Side-chain swaps in an antibody Fv against a bacterial transcriptional regulator

The target is a bacterial transcriptional regulator: MGKSLDRLKELAAGRMSSWHEEAEWYRQNSGWLKYSSKIAFHILCVLDEKDISQKELALRMGVSPQYVSKIVKGKENLSLETIWKIEQALDITLFSVNRNMQ

The starting Fv, numbered sequentially along its heavy (H:) and light (L:) chains, is: VH: QVQLVQSGAEVRKPGASVKVSCKASGDTDDDFIISWVRQAPGQGLEWMGGIIVVRGYANYAQAFQGRVTITANESTSTAYMELSSLRSEDTAIYYCARRLIGRRSGDYWGAGTLVTVSS VL: DIQMTQSPSTLSASIGDRVTITCRASEGISKYLAWYQQKPGKAPKLLIYKASNLASGAPSRFSGSGSGTDFTLTISSLQPDDFATYYCQQDNPMIFTFGGGTKLEIK

In silico complex, binder last:
């Protein structure tokens, strides 16, 4: 729940949304948000392929259904531990490290 | 129970745009896709595009790319389809359909929205 | 976009007949294929998903088979309620392209 959650809380708690400030936050974070989005989409495809509901995924992971809902929206900064739990729950690979290729 | 409520019939002139809404009323824990499918008189079903509502991710059939825009408001469970640069060939019934992601319990279809394009 | 080609476009059959309708995808789509039934003036109804799974509420006389590019819908013993138009559809979260339809008529 690192700096991106704290930033979102700051925007919500302290002032009405500024279009410029909100847009700037998304621009600054677009790099990893792109990965979160791709992972979320892949999870949804796997759930559909295997006939697994989000409630069932939450049960397998030992988390709330609301947390799974946040994951599949594609805007969460997923920890490596969370990624691993999803991989185990769905019997898939979401993360690999590519070695530098010459 | 889930119901799909579509906006009412529309009449438009060539060159105009039309926007049809589809509200998924009813409670569901699963995420879903809203698809837009049209059927011209005496013709087959034609998928236009769809949106994964939880993500706001839309994808379009190639034939409609550039003319159709599909959006969703997750908080109201409502999807919208806007078709621009209308022609008489766009006269059709426009359906929305809800498809669950994950466990299938069957599809739900709206009753359709008649869009008539005439001079 | 892929193309979904159904055959035949029109089929005449008698009550009690075994009926087979085919669908070919222009590219491999694994098992991501659905079959729909539509009667005049009504929205389509899902019969089969993932090529072979019977949808809730669909009669057991309907079955589906195939994977990759070639798919088949079979009605084991045609009933009066089965005279309708049938559509195959590529069915994954990204794309839902329909075939051209097969009209099943009473002989």

Every structure and outcome here comes from computational prediction, with no assay behind it.

The likely effect of H:R103G, L:K50Y and L:N53P together is much weaker binding than in the starting design, and no reliable pose emerges. H:R103 makes no steady contact and L:N53 only grazes the target's D51. L:K50, however, forms a salt bridge with D51 and hydrogen-bonds to the backbone of the target's D48 and E49. Losing its charge beside this acidic stretch is a plausible cause, though the other swaps could alter loop shape.

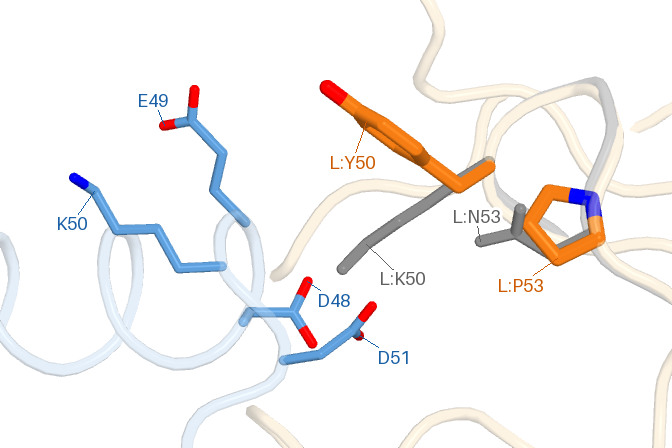
L:K50Y and L:N53P are laid onto the earlier pose near target D48, E49, K50 and D51, with old side chains gray, new ones orange and target residues blue. Each close-up shows one of several predicted models, with close polar atoms joined by dashes; the description keeps to bonds found in a majority of the models.

The variant with H:Y57D, H:D107S and L:Y32N is predicted to enhance affinity and becomes the current lead. The swaps themselves shed contacts: H:D57 hardly reaches the target's F41, where the tyrosine packed, and L:N32 gives up the hydrogen bond and packing with E49. Position H:107 has no steady contact either way. L:K50 also loses some hold on D48 and E49, but H:R104 gains packing and a salt bridge with D48. That new charge pair may outweigh the losses.

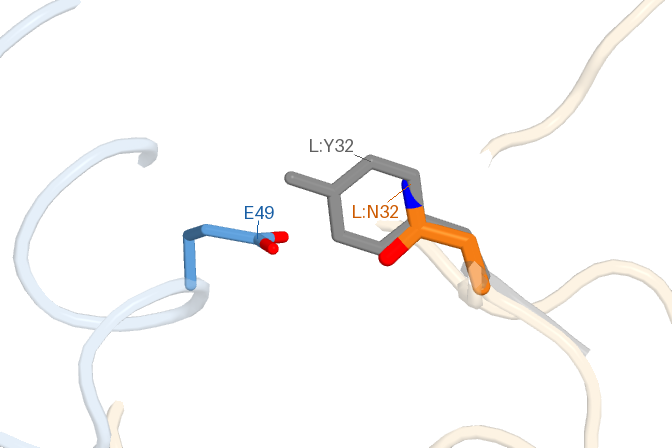
L:Y32N is shown with target E49.

With H:L100V, H:I101L and H:R103K, predicted binding goes down sharply. Position H:100 still only brushes D48, and H:103 stays free of steady contact. The visible change is at H:101, where isoleucine packs against the target's L44 and D48 and leucine scarcely meets them. The two are isomers, so the shape of the branching may matter, although this swap is not tested alone.

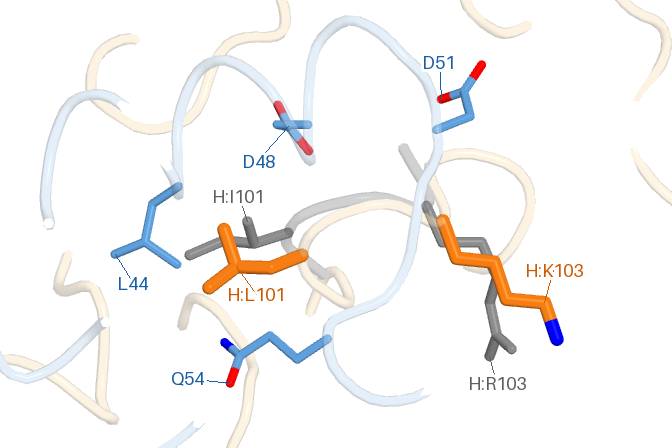
H:I101L and H:R103K are shown with target L44, D48, D51 and Q54.

Combining H:D57Q, H:R99F and H:R103L is expected to make binding far weaker, and the Fv cannot be placed with confidence. Of the original residues, only H:R99 has a substantial contact, a salt bridge to D48. Phenylalanine cannot pair with a carboxylate, which makes that swap the main suspect.

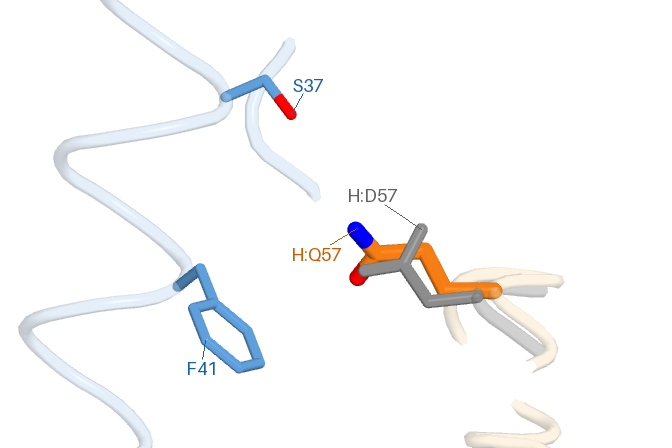
H:D57Q is laid onto the earlier pose beside target S37 and F41.

The set H:D30N, H:D57T, H:R103L and H:R104E is classed by prediction as strongly affinity-reducing, with no dependable pose. H:D30 and H:D57 touch the target only lightly, whereas H:R104 packs and pairs with D48. Glutamate puts like charges together there, and the loop loses its neighboring arginine too, so repulsion is a reasonable inference.

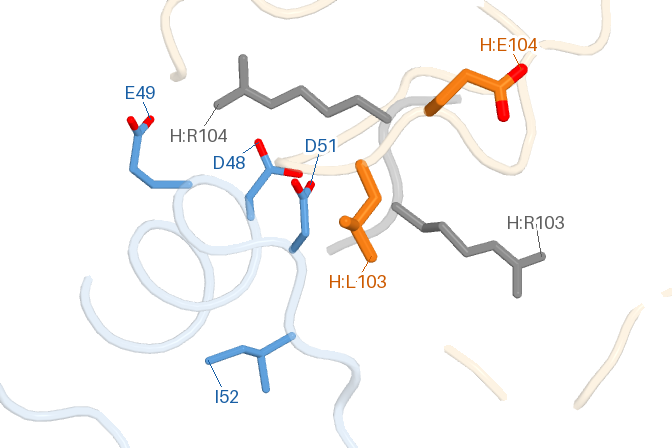
H:R104E and H:R103L are laid onto the earlier pose near target D48, E49, D51 and I52.

Under H:R55L, H:R99F, H:L100F and H:G102Y, modelled binding falls steeply and the pose becomes uncertain. In the current lead, H:R55 hydrogen-bonds to the target's S37 and the backbone of V72 while lying against F41 and L44. H:R99 supplies its salt bridge to D48, and the backbone of H:G102 hydrogen-bonds to the same residue. The variant disturbs all three and crowds three aromatic rings into CDR-H3, so no one swap can be blamed.

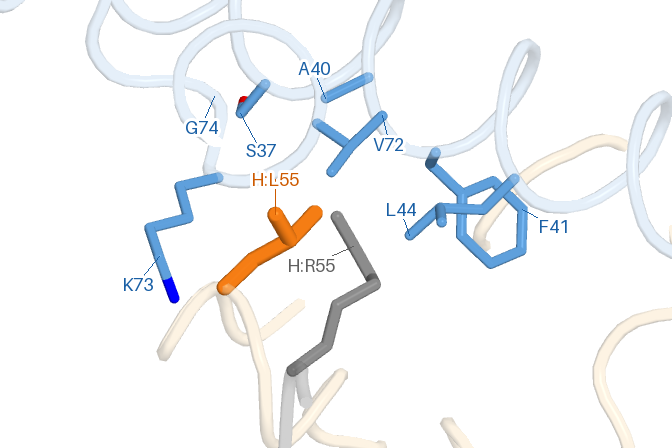
H:R55L is shown with target S37, A40, F41, L44, V72, K73 and G74.

The likely effect of H:R99V alone is that binding gets much weaker, again without a trustworthy pose. Valine is short and uncharged and cannot replace the salt bridge to D48. This single swap shows that the predicted complex depends on H:R99, and it suggests that H:R104 cannot hold D48 by itself.

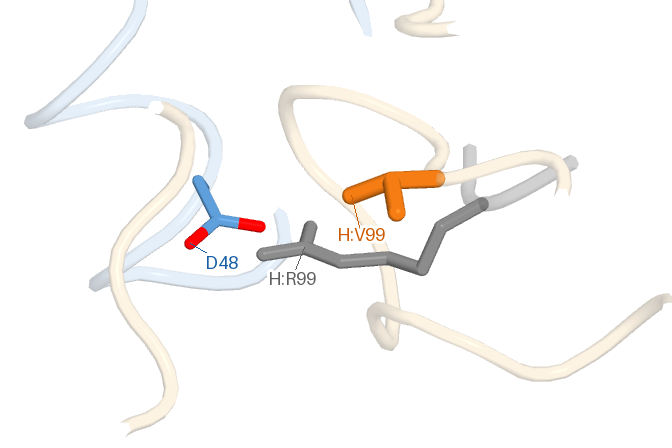
H:R99V is shown with target D48.

For H:R55E, H:D57H, H:R104G and L:P93M, the computed verdict is reduced affinity. H:E55 loses the arginine's hydrogen bonds and only skims S37 and F41, while H:H57 makes no steady contact. H:G104 trades the D48 salt bridge for a backbone hydrogen bond to D51. L:K50 moves its salt bridge from D51 to D48 and releases the E49 backbone. L:M93 extends the proline's packing on the target's C45 and D48 to F41 and L44, but apparently cannot offset the losses.

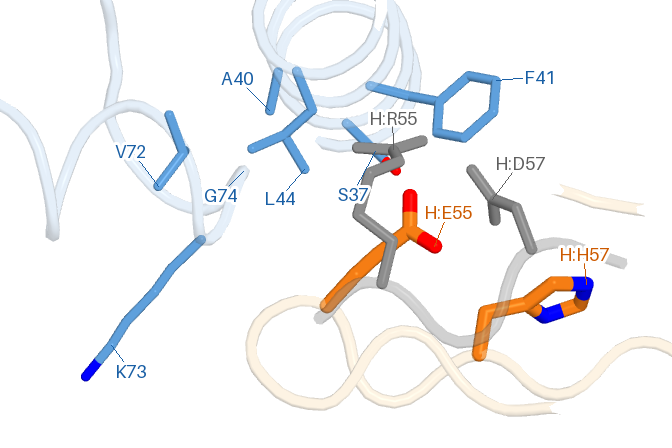
H:R55E and H:D57H are shown with target S37, A40, F41, L44, V72, K73 and G74.

With H:V54I, H:D57Q, H:G102R and L:K50R, predicted binding drops a long way, leaving no credible pose. Two swaps are conservative, though they alter the packing of H:V54 on the target's K73 and the pairing of L:K50 with D51. Arginine at H:102 might seem suited to an acidic surface, but the glycine lies close enough to bond to D48 through its backbone, and a large side chain may not fit.

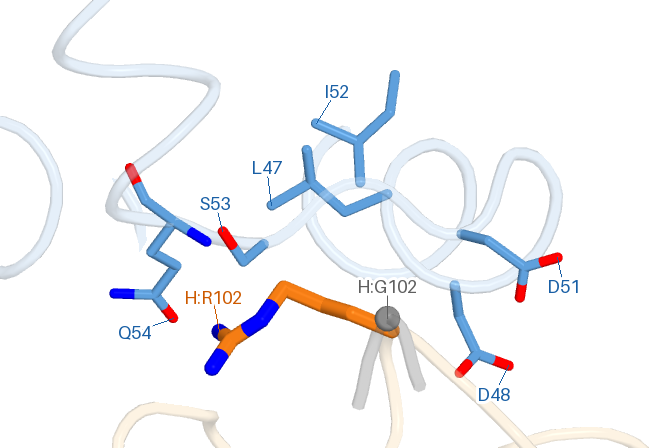
H:G102R is laid onto the earlier pose among target L47, D48, D51, I52, S53 and Q54.

Together, H:V54P, H:R55H, H:L100F and L:N32D probably make binding far weaker, and the model settles on no firm pose. The first two replace the CDR-H2 residues resting on K73, F41 and L44, and histidine lacks the reach of arginine. H:L100 and L:N32 contribute little direct contact, but the swaps add bulk near D48 and a negative charge near the acidic stretch. Any of these could contribute.

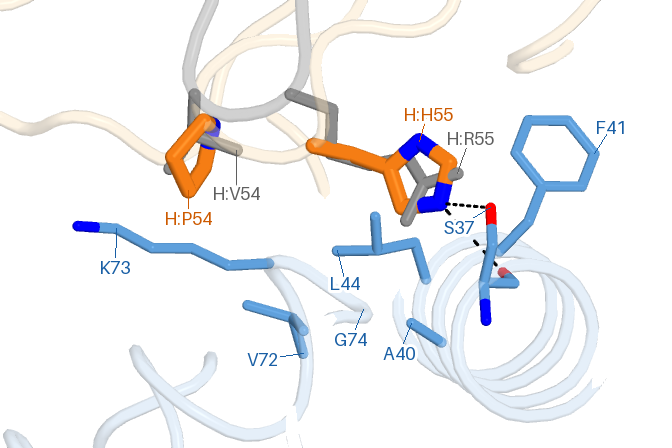
H:R55H and H:V54P are shown with target S37, A40, F41, L44, V72, K73 and G74.

The single swap L:P93L is predicted to be affinity-enhancing, and this variant becomes the current lead. Proline packs only on C45 and D48, while leucine keeps both and reaches F41 and L44, as methionine did. The gain belongs to this swap, probably because the longer side chain covers more of the hydrophobic face of the target helix.

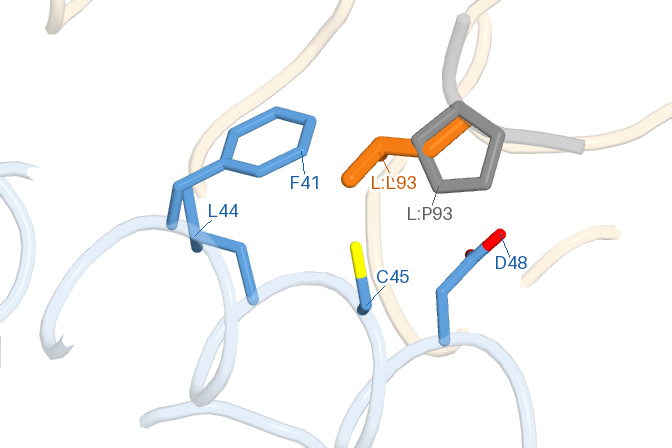
L:P93L is shown with target F41, L44, C45 and D48.

When H:I52V, H:G102R, H:R103D and L:L93I are combined, computed binding goes down steeply and no convincing pose remains. H:I52V shortens a side chain packed on F41, and L:L93I reshapes the newly gained contact. H:G102R again replaces the close-lying glycine, and H:R103, which now rests on the target's S53, turns acidic. Their shares cannot be separated.

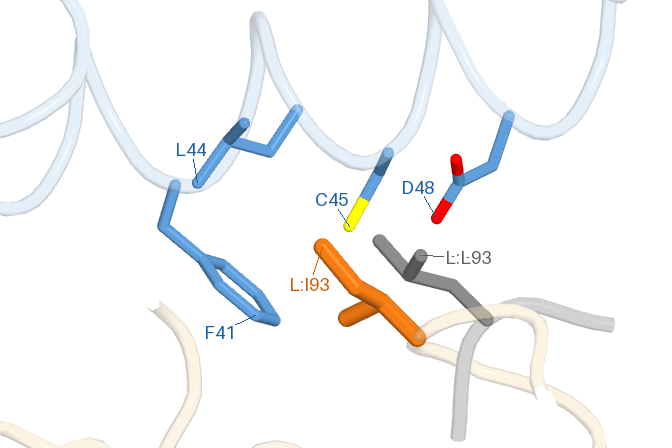
L:L93I is shown with target F41, L44, C45 and D48.

The expected effect of H:R55L, H:A58T and H:G106S is weaker binding. Positions H:58 and H:106 make no steady contact before or after. H:L55 keeps the packing on F41 and L44 and adds K73, but cannot form the hydrogen bonds to S37 and V72, and L:L93 slips off F41. Those lost contacts may explain the decline in this combination.

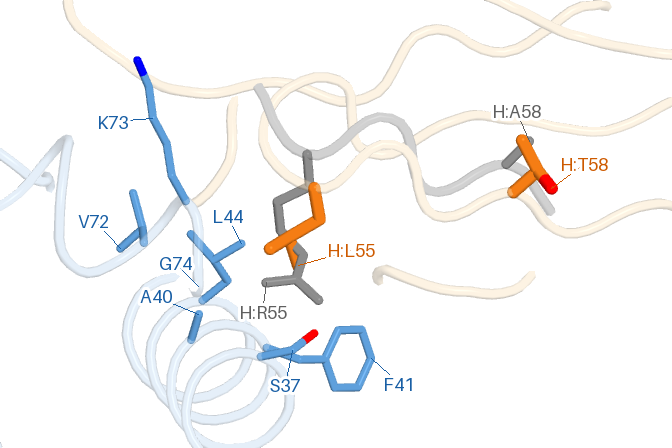
H:R55L and H:A58T are shown with target S37, A40, F41, L44, V72, K73 and G74.

Prediction classes H:D31K, H:V54Y, H:G102R and H:R104Q as greatly reducing affinity, with the pose unresolved. H:D31 makes only glancing contact with the target's Q54, S69 and V72, but the other swaps put a ring where valine meets K73, replace the glycine and remove a salt bridge to D48. Every variant lacking H:G102 has fared badly, although always with other swaps present.

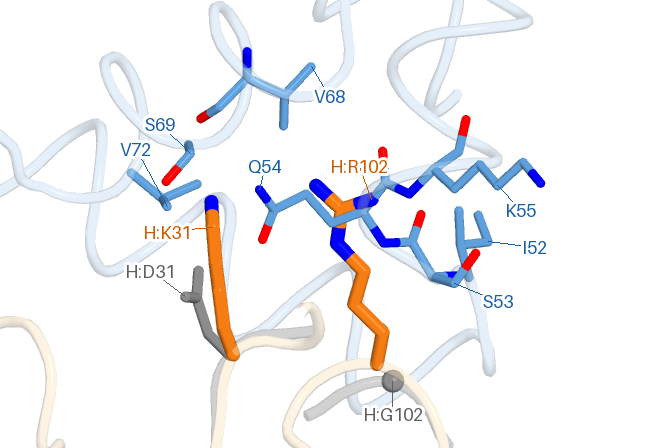
H:G102R and H:D31K are laid onto the earlier pose near target I52, S53, Q54, K55, V68, S69 and V72.

With H:V53P, H:R55L, H:D57Y and H:L100T, predicted binding goes up, and the variant becomes the current lead. H:L55 again forfeits the arginine's hydrogen bonds, but packs on the target's A40 as well as F41, L44 and K73. The restored H:Y57 packs on F41 and hydrogen-bonds to S37, and H:D30 gains packing on S53. H:P53 makes no steady contact and H:T100 merely brushes D48. Leucine may succeed here because tyrosine takes over the bond to S37, though proline could also help by stiffening the loop.

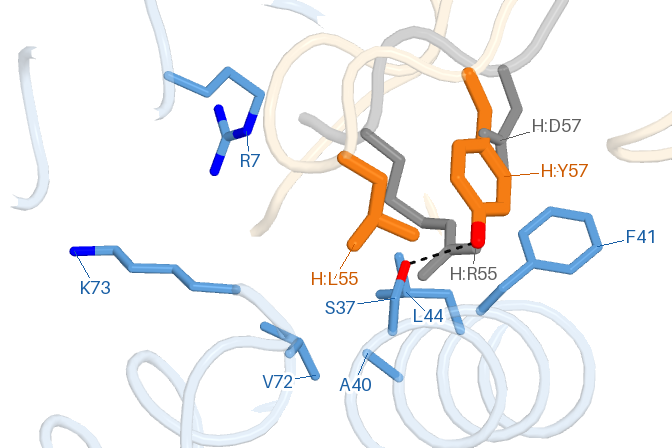
H:R55L and H:D57Y are shown with target R7, S37, A40, F41, L44, V72 and K73.

This variant is the best overall, with a confidently modelled interface and far better predicted binding than the start. It carries H:V53P, H:R55L, H:L100T, H:D107S, L:Y32N and L:P93L, with H:57 back to tyrosine: VH: QVQLVQSGAEVRKPGASVKVSCKASGDTDDDFIISWVRQAPGQGLEWMGGIIPVLGYANYAQAFQGRVTITANESTSTAYMELSSLRSEDTAIYYCARRTIGRRSGSYWGAGTLVTVSS VL: DIQMTQSPSTLSASIGDRVTITCRASEGISKNLAWYQQKPGKAPKLLIYKASNLASGAPSRFSGSGSGTDFTLTISSLQPDDFATYYCQQDNLMIFTFGGGTKLEIK

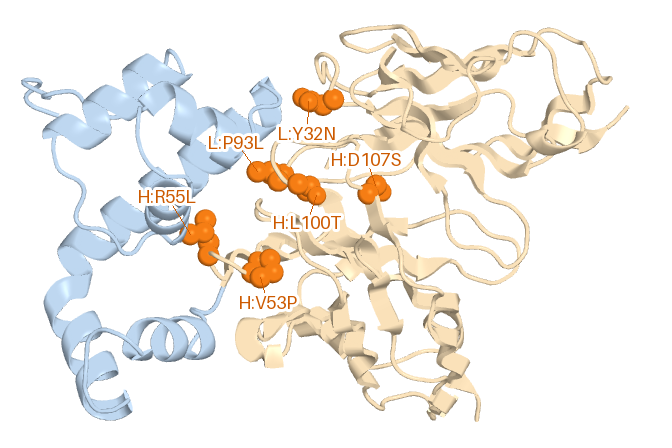
The whole final complex is shown with the target pale blue, the binder pale orange and the side chains that differ from the start as orange spheres.

On the acidic stretch from D48 to D51, the predictions favor positive charge. H:R99, the best-supported requirement, and H:R104 pair with D48, while L:K50 pairs with D51 and bonds to the E49 backbone. Glycine at H:102 and isoleucine at H:101 appear to keep the loop closely fitted.

On the helix bearing A40, F41, L44 and C45, they favor nonpolar packing from L:L93, L:M94, H:I52, H:L55 and H:Y57, with H:V54 against K73. Leucine at H:55 is favored only in the combination where tyrosine bonds to S37. At the edge of the final interface, H:D29 pairs with the target's K55, and H:D30 and H:D31 hydrogen-bond to Q54. The predictions argue against removing H:R99 and, less directly, against acidic swaps at H:103 and H:104, bulk at H:102, or leaving S37 without a hydrogen-bond partner.